Reshaping a minibinder for ribosomal protein uS17

The target is the bacterial small ribosomal subunit protein uS17: MAETTNTPETSHRKELIGLVVSTKMQKTIVVQVERQKSHAMYGRVISRRKRFYAHDEEQTAHIGDYVRIEETRPLSKLKRWKLAEVLRRSALAPEVQEAAS

The starting binder is: DENFSYSEKEKEFLLNVFKRIYEDYKDSELAEQFKRLLIQFIRAMEDDDYDRMVDILVALREVFAKNGLEEEFGKALAEEYKKMLNQ

In silico complex, binder last:
């Protein structure tokens, strides 16, 4: 069981914002980050879309949530990110297993 | 990354989201955009073009975001997710 700590984090970690496109793995979300970069007159506009695998310990994110993920030390070969914040302002956000019916 | 795919359960869930949104907004000025996205999603699903399915999902969300409807997008997804869990 992990314990939280009040130790301030350094700001070395990279952050990405994207859409959760899959949650088919336990405690792992797949986040699509859409990047549009242009190189002025030297090249062409390059759109990069990349999917990142992030750890979601509390399993709070669902497909369609807009989230912020942050870089962490590798949890596995492919999982170098963790869920930092769900950015969607929806009825789901503070919901306990809402028995909305 | 190159191995990304949707499960059959995820495909069904997403299709139902696109269908619901089209039905909910068919009398609005957004109806044509949502109809086009639904059709594109169905075609991508038939082709098992998972990368395109993701791109269309992103586009769907962007339509809601541009129109200030981000919370409504989340609600539609949550409701369809609940239906999926009960089936």
């Amino acid at each position: 069981m992990a314990e939280t700590t009040n130790t301030p984090e350094t700001s070395h970690r990279k952050e990405l914002i994207g859409l959760v496109v899959s949650t088919k793995m336990q405690k792992t979300i797949v986040v699509q980050v859409e990047r549009q970069k242009s190189h002025a007159m030297y090249g062409r506009v390059i759109s990069r879309r990349k999917r990142f695998y992030a750890h979601d310990e509390e399993q709070t994110a669902h497909i369609g949530d807009y989230v912020r993920i942050e870089e962490t030390r590798p949890l596995s070969k492919l999982k170098r990110w963790k869920l930092a914040e769900v950015l969607r302002r929806s009825a789901l956000a503070p919901e306990v297993q809402e028995a909305a019916s | 990354d190159e191995n990304f795919s949707y499960s059959e359960k995820e495909k069904e869930f997403l299709l139902n989201v696109f269908k619901r949104i089209y039905e909910d907004y068919k009398d609005s000025e957004l109806a044509e955009q949502f109809k086009r996205l639904l059709i594109q999603f169905i075609r991508a699903m038939e082709d098992d073009d998972y990368d395109r399915m993701v791109d269309i999902l992103v586009a769907l969300r962007e339509v809601f975001a541009k129109n200030g409807l981000e919370e409504e997008f989340g609600k539609a997804l949550a409701e369809e997710y609940k239906k999926m869990l009960n089936q």

Every structure and outcome here comes from computation, and none has been measured.

Problem: Does G74->D damage the interface? G74, in the binder's fourth helix, only grazes the target's S90 and L92.

Solution: Yes, predicted binding suffers greatly, and the model finds no convincing placement for the binder. Glycine may allow a close approach that leaves no room for a charged side chain. The starting design remains the parent, the best design so far and the base for the next variant.

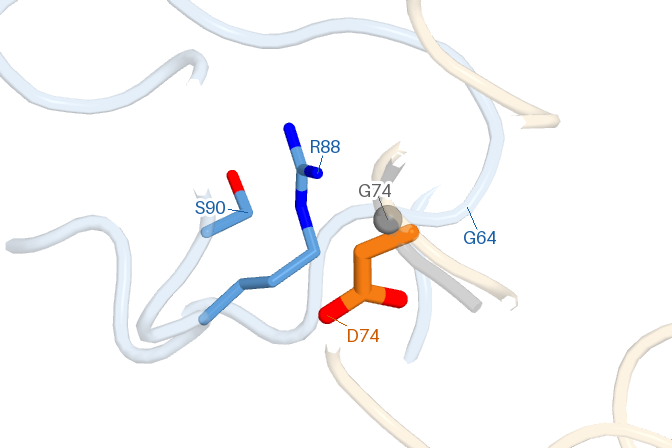
G74->D laid onto the parent's pose near target G64, R88 and S90, with the old side chain gray, the new one orange and target residues blue. Throughout, dashed lines are the polar contacts of just the one model drawn; the discussion ignores those that don't recur across predictions.

Problem: Does A59->S leave binding intact? A59, in the binder's third helix, has no lasting contact with the target.

Solution: No, predicted binding falls sharply, with no reliable docking, and the swap is dropped. Serine favors helices less than alanine does, but the contacts do not explain a loss this large.

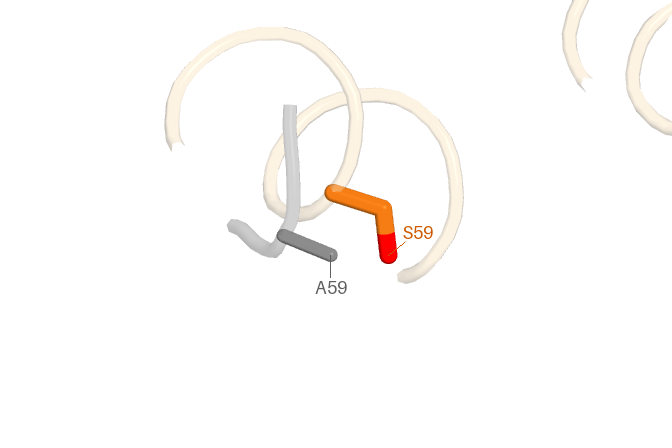
A59->S, with no target residue near enough to draw.

Problem: What is the binding outcome of A78->I? The binder's A78, in the fourth helix, rests against target L92.

Solution: Predicted binding is badly impaired, so alanine stays. No dependable complex emerges. Isoleucine could suit a leucine neighbor chemically, but its branched bulk probably does not fit here.

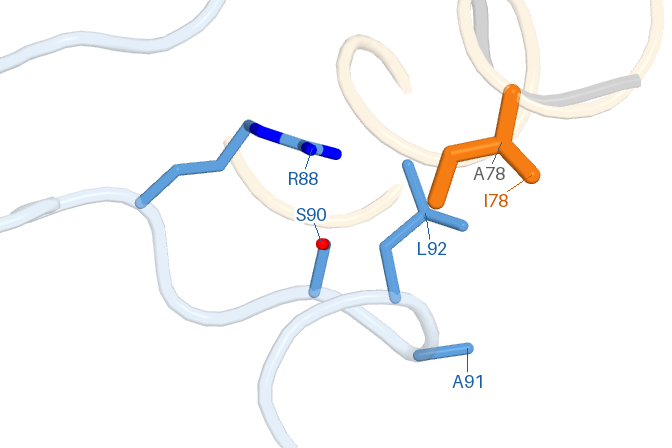
A78->I on the parent's pose, near target R88, S90, A91 and L92.

Problem: Can you tell whether V54->A harms the interface? V54, in the binder's third helix, lies against V21 and Q32 on the target's strands.

Solution: It likely benefits binding a great deal, and this variant becomes the parent. A54 keeps the contact with V21. Binder D55 gains a hydrogen bond to target Q32, though it also comes near the like-charged E34, and binder Y6 now touches target S22. The smaller side chain may let the helix settle closer and open Q32 to a polar partner.

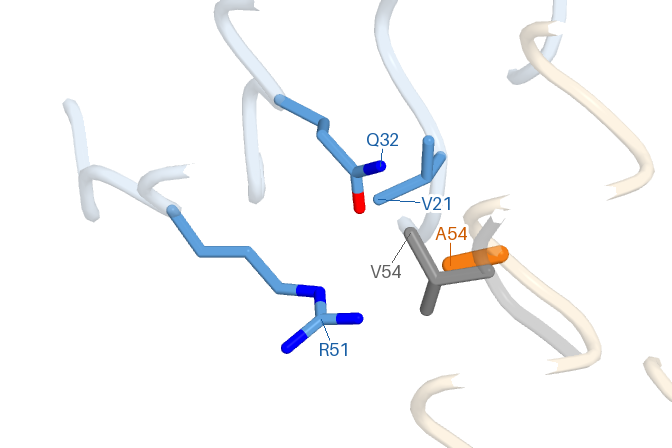
V54->A beside target V21, Q32 and R51.

Problem: Does binding survive E10->F? In the binder's first helix, E10 hydrogen-bonds to target S22 and the backbone of T23 and K24, while lying against S22, K24 and I63.

Solution: No, predicted binding is far worse, and the parent stands. The binder has no trustworthy placement. A phenyl ring cannot replace those hydrogen bonds, so it would presumably cover polar groups without satisfying them.

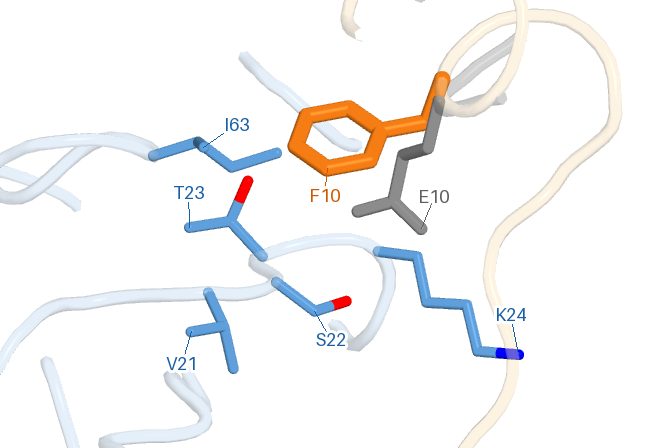
E10->F on the parent's pose, among target V21, S22, T23, K24 and I63.

Problem: What comes of E10->P, which replaces the same glutamate and its links to target S22, T23 and K24?

Solution: Predicted binding is severely impaired, with no settled pose, and glutamate stays. Proline also lacks the polar tip, and it may distort the helix as well.

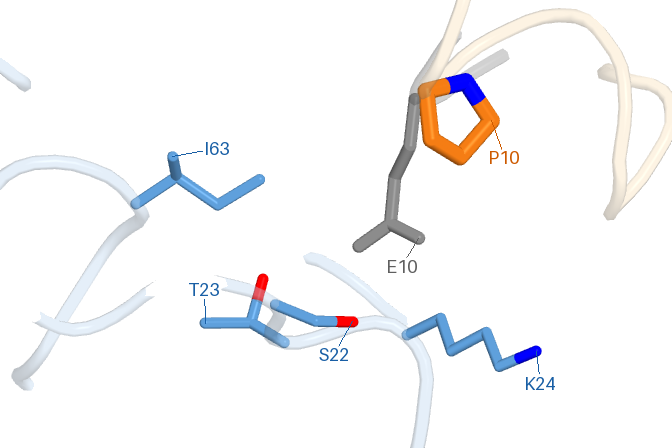
E10->P on the parent's pose, by target S22, T23, K24 and I63.

Problem: Does Y81->R hurt the interface? In the current parent, Y81 of the fourth helix leans on target L92.

Solution: No, it likely benefits binding, and the swap is carried forward. R81 lies against target H62 instead. A long, flexible side chain with a polar end may suit this loop better than a rigid ring does.

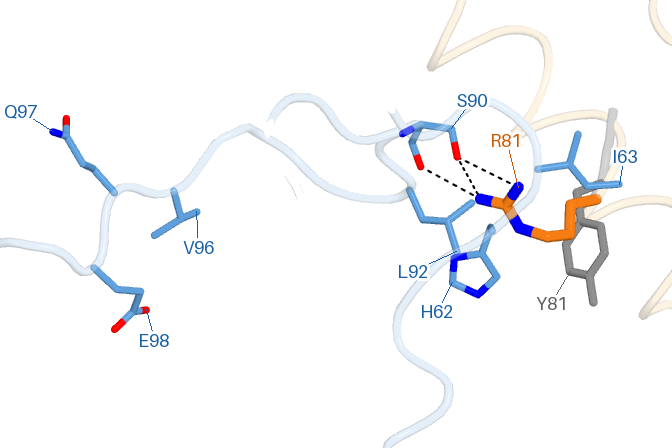
Y81->R with target H62, I63, S90, L92, V96, Q97 and E98.

Problem: Does A59->S leave binding intact in a parent that now carries A54 and R81? Binder A59 still has no regular partner on the target.

Solution: Yes, predicted binding is essentially untouched, and the parent is retained. S59 makes no lasting contact either. The same swap was very costly in the starting design, so its effect seems to depend on the background, perhaps because the improved interface tolerates small disturbances.

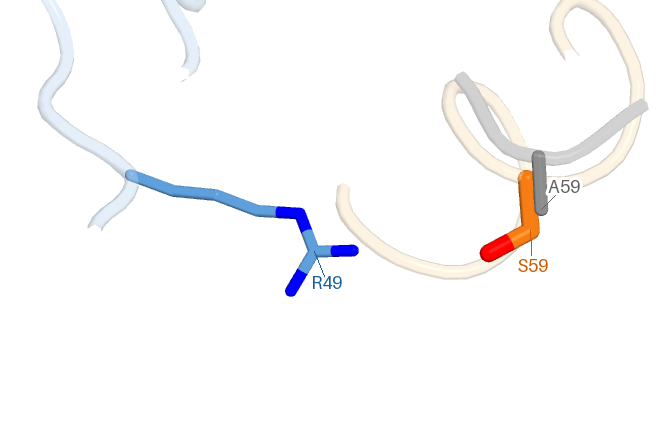
A59->S near target R49.

Problem: How does binding respond to L57->F, E71->D, K75->R and L77->V together? In the binder's third helix, L57 touches target L19 and V21. In the fourth, E71 just brushes target E95, K75 has no consistent partner, and L77 meets target I63.

Solution: Predicted binding improves, and all four swaps enter the parent. F57 keeps L19 and V21 and also reaches I63 and G64. D71 forms a salt bridge with target R88, R75 lies on L92, and V77 meets S90. Elsewhere, binder D51 and D55 both pair with target K50, D55 leaves R49, and binder A78 picks up target A91. Fuller coverage of the hydrophobic patch and the new charge pairs could both help, but no single swap can be credited.

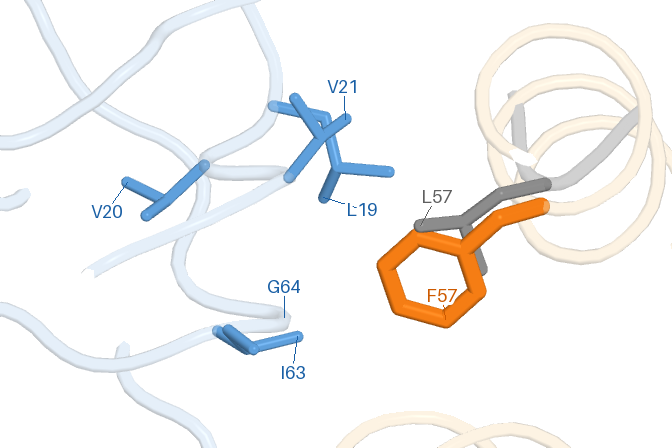
L57->F among target L19, V20, V21, I63 and G64.

Problem: Is R61->I damaging to the interface? R61, in the binder's third helix, rests on target L19 and Y66, close to the similarly charged R88.

Solution: Yes, binding likely suffers, so arginine stays. I61 keeps L19 but loses Y66. The binder also loses both salt bridges to target K50 and the contact of its R75 with L92, although its D51 gains a backbone hydrogen bond with target R51. Arginine's reach across to the tyrosine seems worth more than relief from the nearby positive charge.

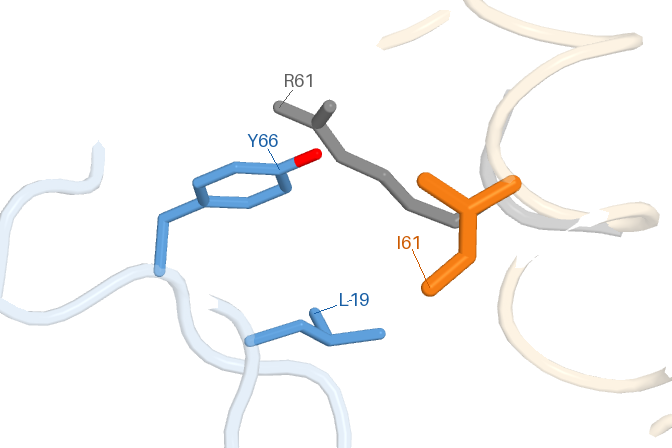
R61->I beside target L19 and Y66.

Problem: Does E10->Q preserve binding? Binder E10 still grips target S22, T23 and K24 through hydrogen bonds and touches I63.

Solution: No, it impairs predicted binding and is set aside. Q10 retains only I63. Binder S5 loses its backbone hydrogen bond with target K24, and binder Y6 no longer lies against V21 and S22. New contacts from binder D55, V58 and R81, to target R49, L19 and S90 respectively, do not make up for this. Since glutamine is nearly the same shape, the site probably needs the carboxylate, a strong hydrogen-bond acceptor with a charge that complements K24.

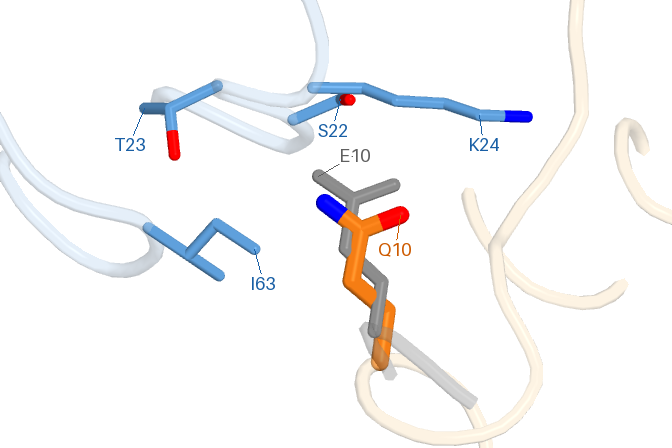
E10->Q facing target S22, T23, K24 and I63.

Problem: What follows from combining F4->M, E10->Q, E70->D and A78->G? F4, in the binder's opening loop, covers target V21, S22, V30 and R51, and E10 holds the S22 to K24 stretch. In the fourth helix, E70 lies along target R88, and A78 against A91 and L92.

Solution: Predicted binding is greatly impaired, no credible complex forms, and none of the swaps is kept. E10->Q alone did less harm, so the others probably add to it. Losing a broad ring, shortening an acid or putting glycine in a helix could each contribute.

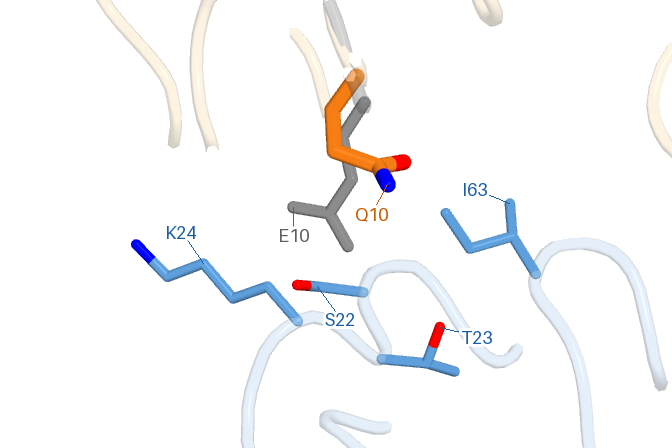
E10->Q from the combined variant, laid onto the parent's pose by target S22, T23, K24 and I63.

Problem: Would you expect D55->I to damage the interface? The binder's D55, in the third helix, hydrogen-bonds to target Q32 and forms a salt bridge with K50.

Solution: Yes, binding likely suffers heavily, and the parent is unchanged. The model cannot place this variant with confidence. Isoleucine offers neither a charge nor a hydrogen-bond acceptor, which probably makes it a poor match for these polar partners.

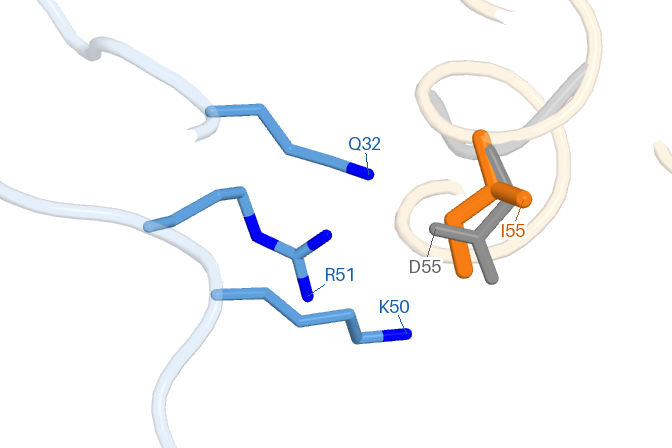
D55->I on the parent's pose, near target Q32, K50 and R51.

Problem: Does binding hold with Y6->A, F13->Y, E79->Q and R81->E? Binder Y6 lies on target V21 and S22 and hydrogen-bonds to the V21 backbone, while F13 touches target I63. Binder E79 skims target L92, and R81 rests on H62 and hydrogen-bonds to the I63 backbone.

Solution: No, predicted binding drops steeply, with no clear docking, and the set is discarded. Removing the tyrosine ring and reversing the charge at position 81 are plausible causes, since both positions bond to target backbone, but the four effects cannot be separated.

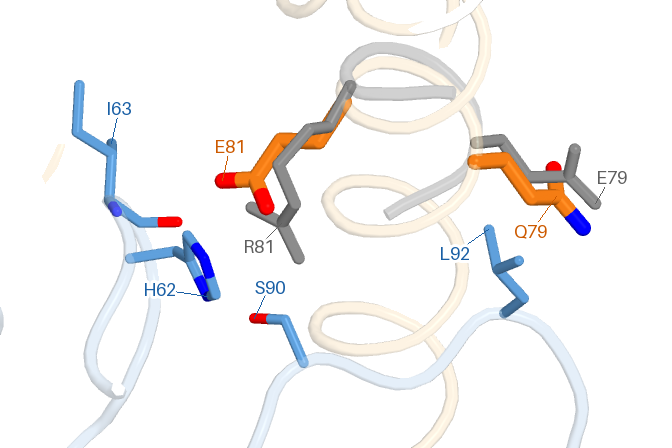
R81->E and E79->Q on the parent's pose, with target H62, I63, S90 and L92.

Problem: What does S7->E do to binding? S7, in the loop before the binder's first helix, sits against target K24.

Solution: Predicted binding is far weaker, with no reliable pose, so serine stays. An acid beside a lysine looks attractive, and the contacts do not explain the loss. Glutamate might crowd binder E10 or disturb the start of the helix.

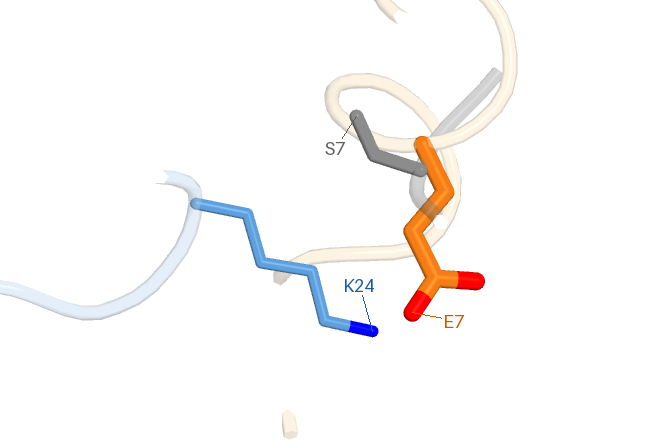
S7->E on the parent's pose, next to target K24.

Problem: Does D55->Y harm the interface? It replaces the binder aspartate that links target Q32 and K50.

Solution: Yes, binding likely suffers, though less than with isoleucine, and the swap is not kept. Y55 only brushes Q32. Binder D51 also loses its salt bridge to K50 and binder R75 leaves L92, while binder R81 gains a hydrogen bond to target S90. Both replacements at position 55 suggest that a compact acid fits best.

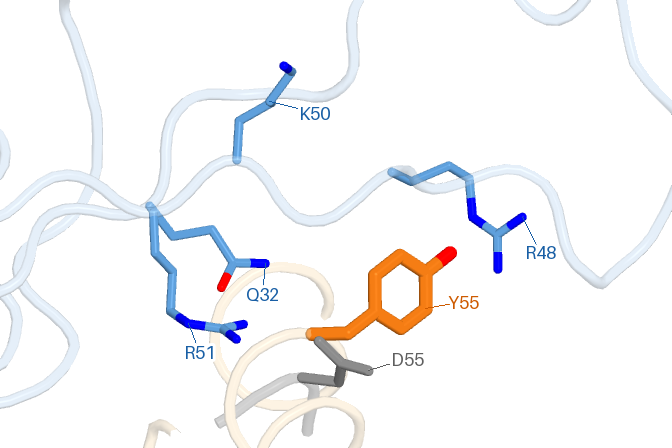
D55->Y near target Q32, R48, K50 and R51.

The best design carries V54->A, L57->F, E71->D, K75->R, L77->V and Y81->R. It has a confidently modelled interface and far better predicted binding than the start.

Its sequence is: DENFSYSEKEKEFLLNVFKRIYEDYKDSELAEQFKRLLIQFIRAMEDDDYDRMADIFVALREVFAKNGLEDEFGRAVAEERKKMLNQ

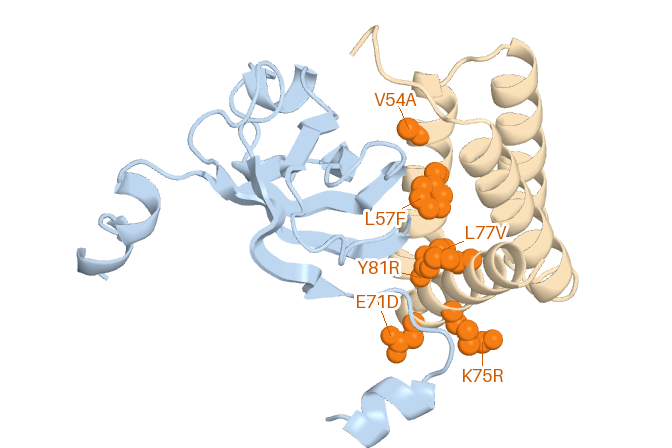
The final complex, with the target pale blue, the binder pale orange and the changed side chains as orange spheres.

The predictions favor a binder that covers the target's hydrophobic L19, V21, V30 and I63 and secures the edges with polar contacts. Binder F4, Y6, F13 and F57 supply aromatic cover, though each was changed only alongside other swaps. Small residues are favored where the surfaces come close: alanine at binder position 54 over V21, alanine at 78 by L92, glycine at 74 and serine at 7.

At the edges, the predictions favor glutamate at binder position 10 for the target's S22 to K24 stretch, and aspartate at 55 for Q32 and K50. Arginine suits position 61, spanning L19 and Y66, and position 81, by H62 and I63. Binder D51 and D71 add salt bridges to the target's basic residues, though neither was tested alone. The swaps to avoid, by these predictions, are those that neutralize E10 or D55, shorten R61, or put bulk or charge where a small side chain sits close to the target.